A phenylalanine on one of the target's strands is the landmark of this site, with further aromatic side chains on either side. The target is a MoaD/ThiS family protein from Aminivibrio, possibly one domain of it, and the binder is a helical minibinder of 71 residues. Every structure and outcome here is computed, and none is measured in a lab.

Target sequence: MQYTVRFFGVLAMNLGVTSGEAVVLELPENPVYGDVLDGIRERFAGHIPPSMWDEEAGCLHRGILAFGADGKFLARNRDLPLPGGGEVRFHLPLSGG

Starting binder: SMKEETAKYIIAAFIYGVLRDESLKSVDDVYKALNKLEPGTKEKIKRMAKEHVRKNYPDLAEEADKIIDAL

Predicted structure:
Amino acid sequence: MQYTVRFFGVLAMNLGVTSGEAVVLELPENPVYGDVLDGIRERFAGHIPPSMWDEEAGCLHRGILAFGADGKFLARNRDLPLPGGGEVRFHLPLSGG
Amino acid sequence: SMKEETAKYIIAAFIYGVLRDESLKSVDDVYKALNKLEPGTKEKIKRMAKEHVRKNYPDLAEEADKIIDAL
């Protein structure tokens, strides 16, 4: 299935996309947050700075804030159900966006 | 609007980083926490948020000023 994510500020710059640009991922049916994280890693393979990824957790770095279009924050838990609004947004709160 | 919504979330993400309170679980929680602060501290953070948007998101600066002034 297709799912939308957006990256803002320096995260977008590091990934080579425009801040706030819709990035469409191909995910399995009935996806969970871990499927989104895996989709990001696959979509940007070779371009993710090591500082953006936590290999042990299988998640983005703990400094990255993730939330849905409903404004609810996502914990760093791969098993989370996806938020309402059909997308996840990513920010780095204290570093240029 | 898309511009207003985008600015609102950018502002909230910045304030979240300043507050450093992991108990906050949503954009709405961030704004509620800001409004509970001492007025001087709240105004300082509002100024910091305006500077952040002007520096990093200049095309949103006018919309962000309106949002921040209403907080």

The landmark is target Phe67. In the starting model, the binder's first helix lies across it and target Phe8, Leu65, Arg89 and His91. Binder residues 25 to 30 meet the target loop running from Gly71 to Phe73, and binder Tyr57 reaches target Gly9. This design is the first lead.

Trial 1 combines V27Y and H52Y. Binder Val27, in the second helix, rests on target Phe67 and Gly71 and shares a backbone hydrogen bond with the glycine. His52, in the third helix, grazes target Gly97. Consequence of the pair: greatly weakened predicted binding. The model cannot place the binder with confidence. Tyrosine may be too bulky for the valine's spot, though either substitution could be responsible.

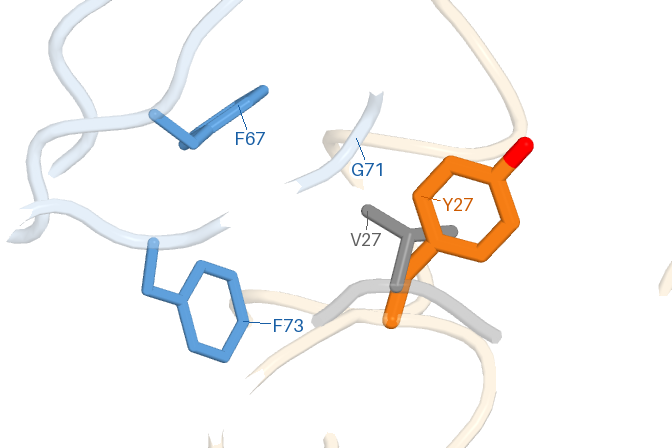
V27Y beside target Phe67, Gly71 and Phe73, with the old side chain gray, the new one orange and target residues blue. Each close-up shows one of several predicted models, with close polar atoms joined by dashes; only those that persist from model to model count as bonds in the text.

Trial 2 makes T6D in the first helix, where binder Thr6 lies against target Phe8. Summary for T6D: a predicted improvement, and the variant becomes the current lead. Asp6 keeps that contact and takes over the salt bridge to target Arg89 from binder Glu5, perhaps because an acid is better placed here. Binder Tyr9 also gains hydrogen bonds to the target backbone.

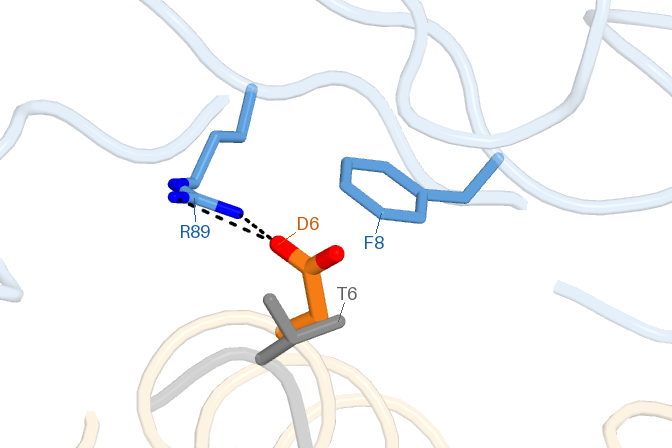
T6D with target Phe8 and Arg89.

Trial 3 pairs G17Q with Y57L. Binder Gly17, in the first helix, brushes target Pro93 and Leu94, while Tyr57, in a loop, hydrogen-bonds to the backbone of target Gly9 and Gly97. The variant is predicted to associate far less readily than the current lead. Gln17 adds a hydrogen bond to target Gly63 and some packing, and Leu57 meets target Phe8 and Gly9. Leucine cannot make the tyrosine's hydrogen bonds, which may outweigh those gains.

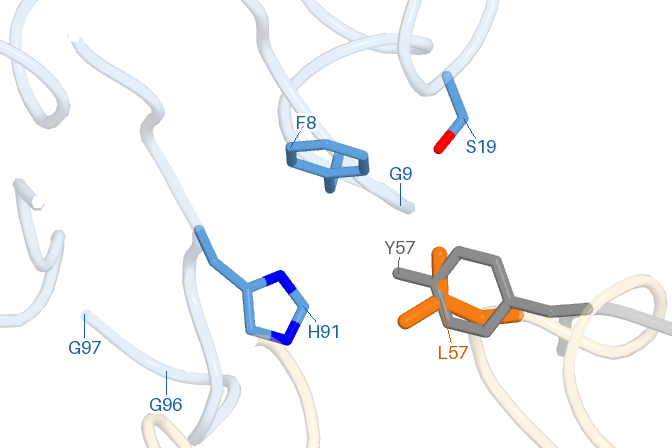
Y57L near target Phe8, Gly9 and Gly97.

Trial 4 introduces E5T and V18A in the first helix. Binder Glu5 now only skims target Arg89, as Val18 does target Leu94. Consequence of the pair: strengthened predicted binding, and both are carried forward. Neither new side chain does much at the interface, but binder Ile10, Tyr16 and Val30 gain contact with target His91, Pro93 and Phe73, respectively. The helix may settle differently, and the credit cannot be divided.

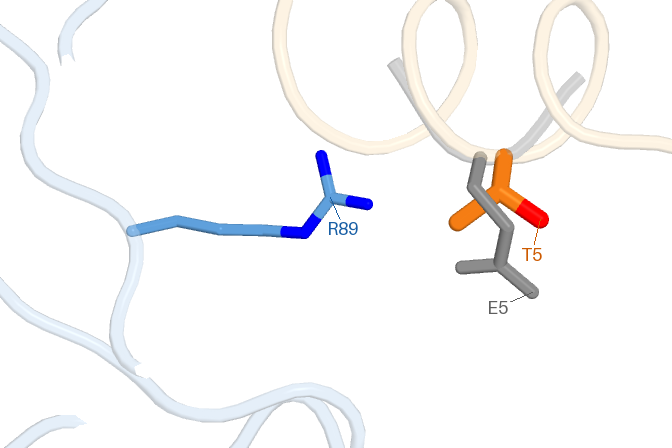
E5T next to target Arg89.

Trial 5 tests K25R with Y57K. Binder Lys25, in a loop, shares a backbone hydrogen bond with target Phe73, and Tyr57 packs against and hydrogen-bonds to target Gly9. Summary for the pair: a large predicted setback. Arg25 keeps its backbone bond, while Lys57 leaves the glycine for target Ser19. Losing the tyrosine's hold is a plausible cost, but the arginine may contribute too.

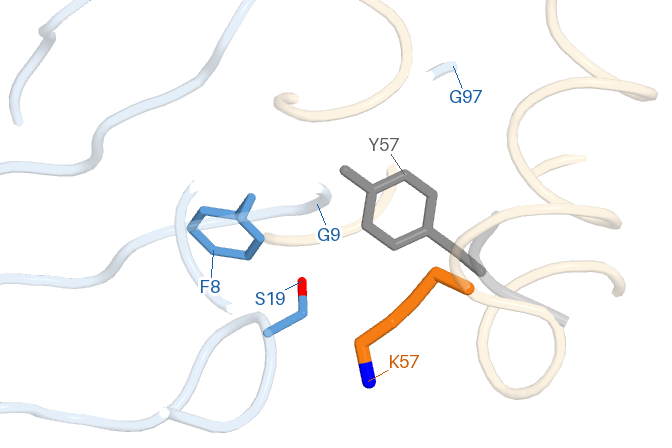
Y57K with target Phe8, Gly9 and Ser19.

Trial 6 combines M2V and K25I. Binder Met2 lightly touches target Arg6 and Arg89, and Lys25 has its backbone bond to target Phe73. The variant is expected to associate much less readily than the current lead. Val2 makes no lasting contact, Ile25 keeps the bond, and binder Tyr16 slips off target Pro93. These small shifts hardly explain so large a drop.

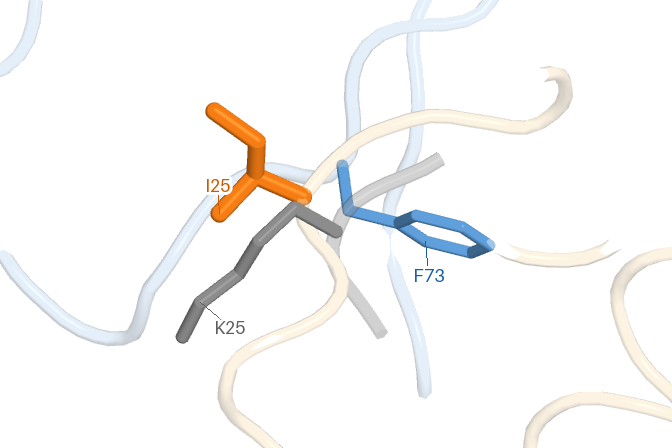
K25I beside target Phe73.

Trial 7 makes S26D and H52F. Binder Ser26, in a loop, brushes target Gly71, Lys72 and Phe73, and His52 has no stable contact. Consequence of the pair: sharply weakened predicted binding. Asp26 forms a salt bridge with target Lys72 and Phe52 reaches target Leu94, while binder Tyr16 loses target Pro93. Attractive new contacts do not guarantee a better design, and the cause here is unclear.

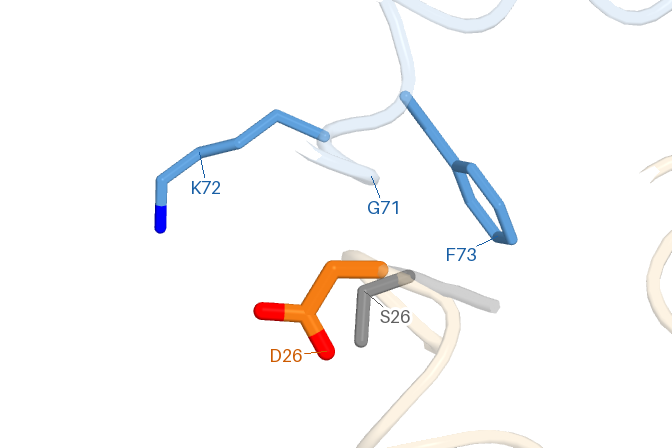
S26D with target Gly71, Lys72 and Phe73.

Trial 8 makes S26Y alone, replacing the serine that skims target residues 71 to 73. Summary for S26Y: a major predicted setback. No reliable bound arrangement emerges. The neighboring binder residues 25 and 27 both bond to the target through their backbones, so the chains probably run too close here to admit a large ring.

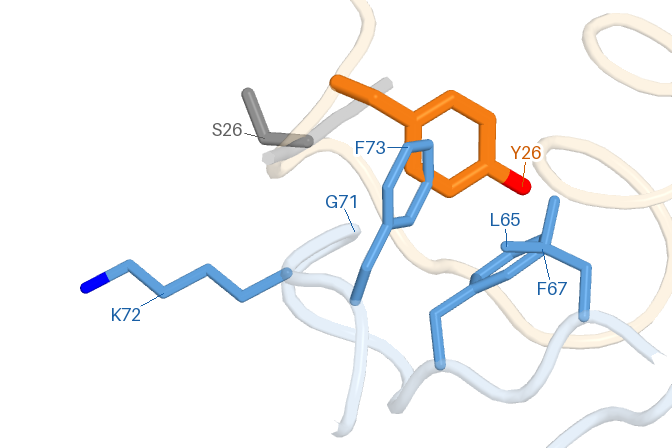
S26Y laid onto the earlier design's pose, near target Phe67, Gly71, Lys72 and Phe73.

Trial 9 pairs two loop substitutions, L24F and L37M. Binder Leu24 just reaches target Phe73, and Leu37 makes no regular contact. The variant is predicted to associate less readily than the current lead. Phe24 still only grazes the target ring and Met37 stays off the interface, so the contacts offer no explanation.

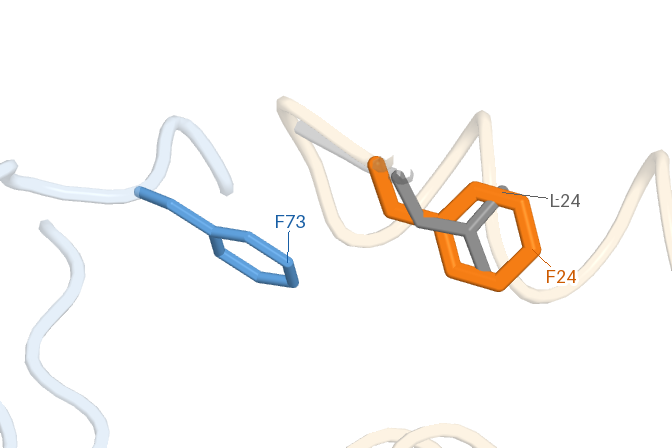
L24F near target Phe73.

Trial 10 makes A13S in the first helix, where binder Ala13 sits against target His91. Consequence of A13S: weakened predicted binding. Ser13 still meets the histidine, but binder Ile10 no longer does. A hydroxyl with no added nonpolar surface may be a poor match for a spot bordered by target Leu65 and Phe67.

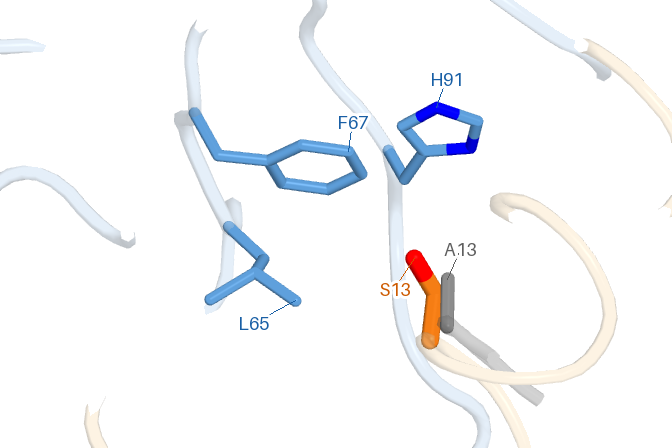
A13S among target Leu65, Phe67 and His91.

Trial 11 makes A13T, replacing the same alanine against target His91. Summary for A13T: a predicted improvement, giving a new lead. Thr13 touches target Leu65 and Phe67 as well as His91, and binder Ser26 now rests on target Lys72. Ile10 again loses the histidine, so that loss alone is unlikely to explain the serine's result. Threonine's extra methyl group probably fills space that alanine and serine leave empty.

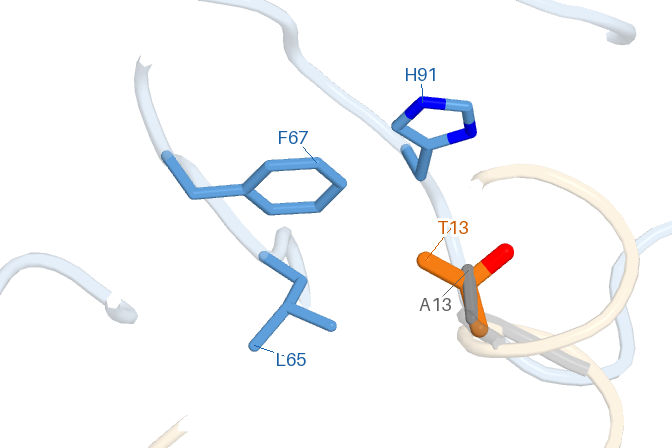
A13T among target Leu65, Phe67 and His91.

Trial 12 combines Y9N and I10V in the first helix. Binder Tyr9 lies on target Phe67 and Arg89 and hydrogen-bonds to the backbone of target Ala69, while Ile10 leans on target Phe8. The variant is predicted to associate more readily than the current lead and replaces it. Asn9 keeps only the Phe67 contact, Val10 touches target Phe8 and His91 lightly, and binder Asp6 loses its salt bridge. The thinner contacts do not explain the gain, though smaller side chains might let the helix sit more comfortably.

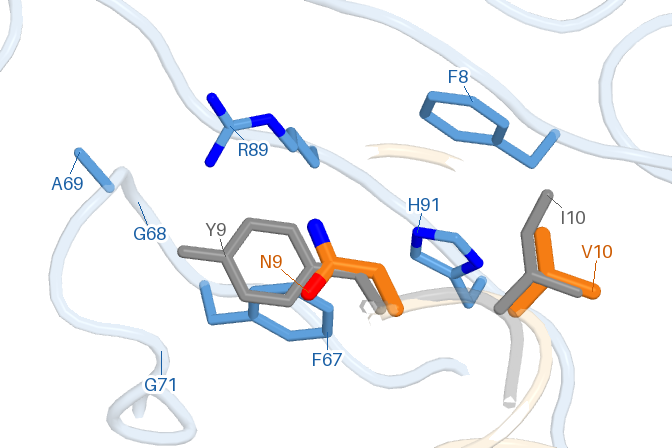
Y9N and I10V with target Phe8, Phe67, Ala69, Arg89 and His91.

Trial 13 tests D6H with Y57A. Binder Asp6 contacts target Phe8, and Tyr57 covers target Phe8 and Gly9, with a hydrogen bond to the glycine's backbone. Consequence of the pair: much weaker predicted binding. His6 stays on Phe8 and bonds to the backbone of target Gly97, but Ala57 merely grazes that glycine. Binder Tyr16 and Ser26 each lose a contact as well. Removing the tyrosine is a likely cause, although it is never tested alone.

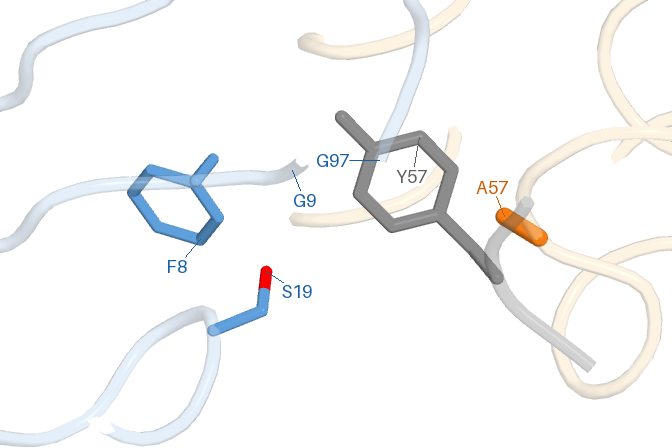
Y57A near target Phe8, Gly9 and Gly97.

Trial 14 pairs D6R with S26Q. Binder Asp6 sits on target Phe8, and Ser26 on target Lys72. Summary for the pair: a large predicted setback. The model finds no convincing placement for the binder. An arginine at position 6 could be repelled by target Arg89, and glutamine could crowd the loop, but the two effects cannot be separated.

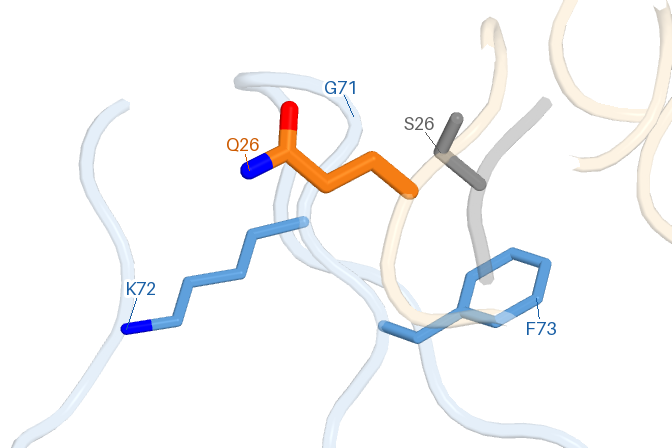
S26Q with target Gly71, Lys72 and Phe73.

Trial 15 makes N9S, where binder Asn9 touches target Phe67. The variant is expected to associate about as readily as the current lead, which stays in place. Ser9 keeps the contact and hydrogen-bonds to target His91. The salt bridge from binder Asp6 to target Arg89 returns, while binder Thr13 loses Phe67. Either small polar side chain seems to serve here.

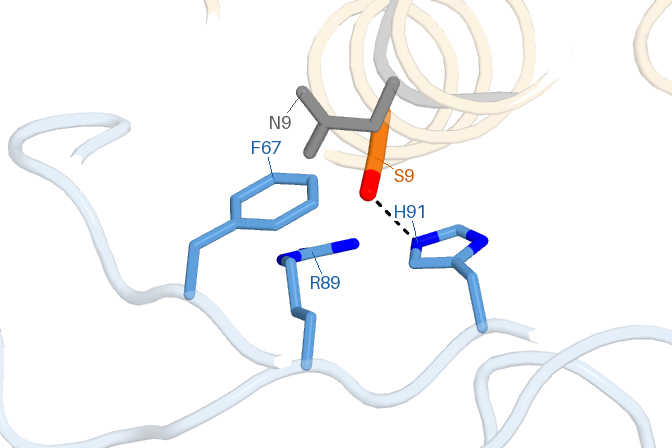
N9S with target Phe67, Arg89 and His91.

Trial 16 makes K25R alone, at the binder lysine whose backbone bonds to target Phe73. Consequence of K25R: greatly weakened predicted binding. The bond survives, and binder Ser26 loses its contact with target Lys72. That says little about why so conservative a substitution costs so much. It does suggest that the drop in trial 5 cannot be assigned to Y57K alone.

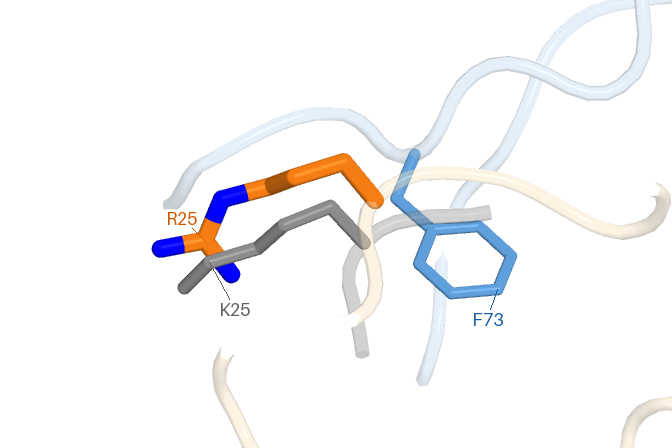
K25R beside target Phe73.

The best design overall comes from trial 12 and carries E5T, T6D, Y9N, I10V, A13T and V18A. It is predicted to bind far better than the starting design, with a confidently modelled interface.

Final binder: SMKETDAKNVIATFIYGALRDESLKSVDDVYKALNKLEPGTKEKIKRMAKEHVRKNYPDLAEEADKIIDAL

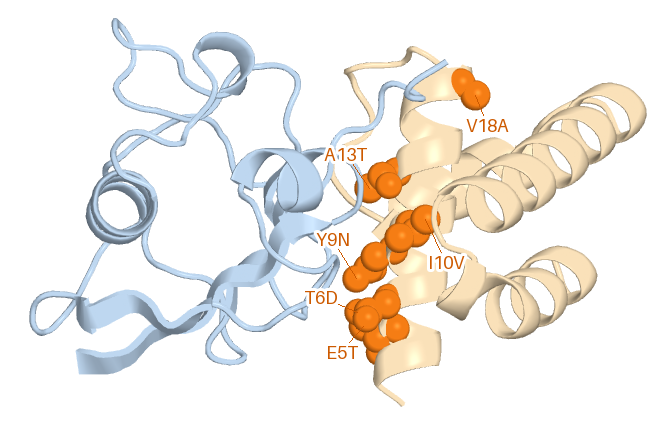
The whole final complex, with the target pale blue, the binder pale orange and the side chains that differ from the start as orange spheres.

The predictions favor a first helix that presents compact side chains to the target's strands. Binder position 13 does best with threonine, which reaches target Leu65, Phe67 and His91, and worse with alanine or serine. Position 9 accepts asparagine or serine over target Phe67. Position 6 favors aspartate beside target Phe8, although its salt bridge to target Arg89 is absent from the best model.

Around that core, the favored design keeps binder Tyr16 on target Leu65, Phe73 and Pro93, Val30 on target Phe73, and Tyr57 on target Phe8 and Gly9. Binder Lys25, Ser26 and Val27 follow the target loop, held by backbone hydrogen bonds at either end. The predictions argue against arginine at position 25 and a bulky ring at 26. Every variant that replaces Val27, His52 or Tyr57 also fares much worse, but each carries a second substitution, so those warnings are less certain.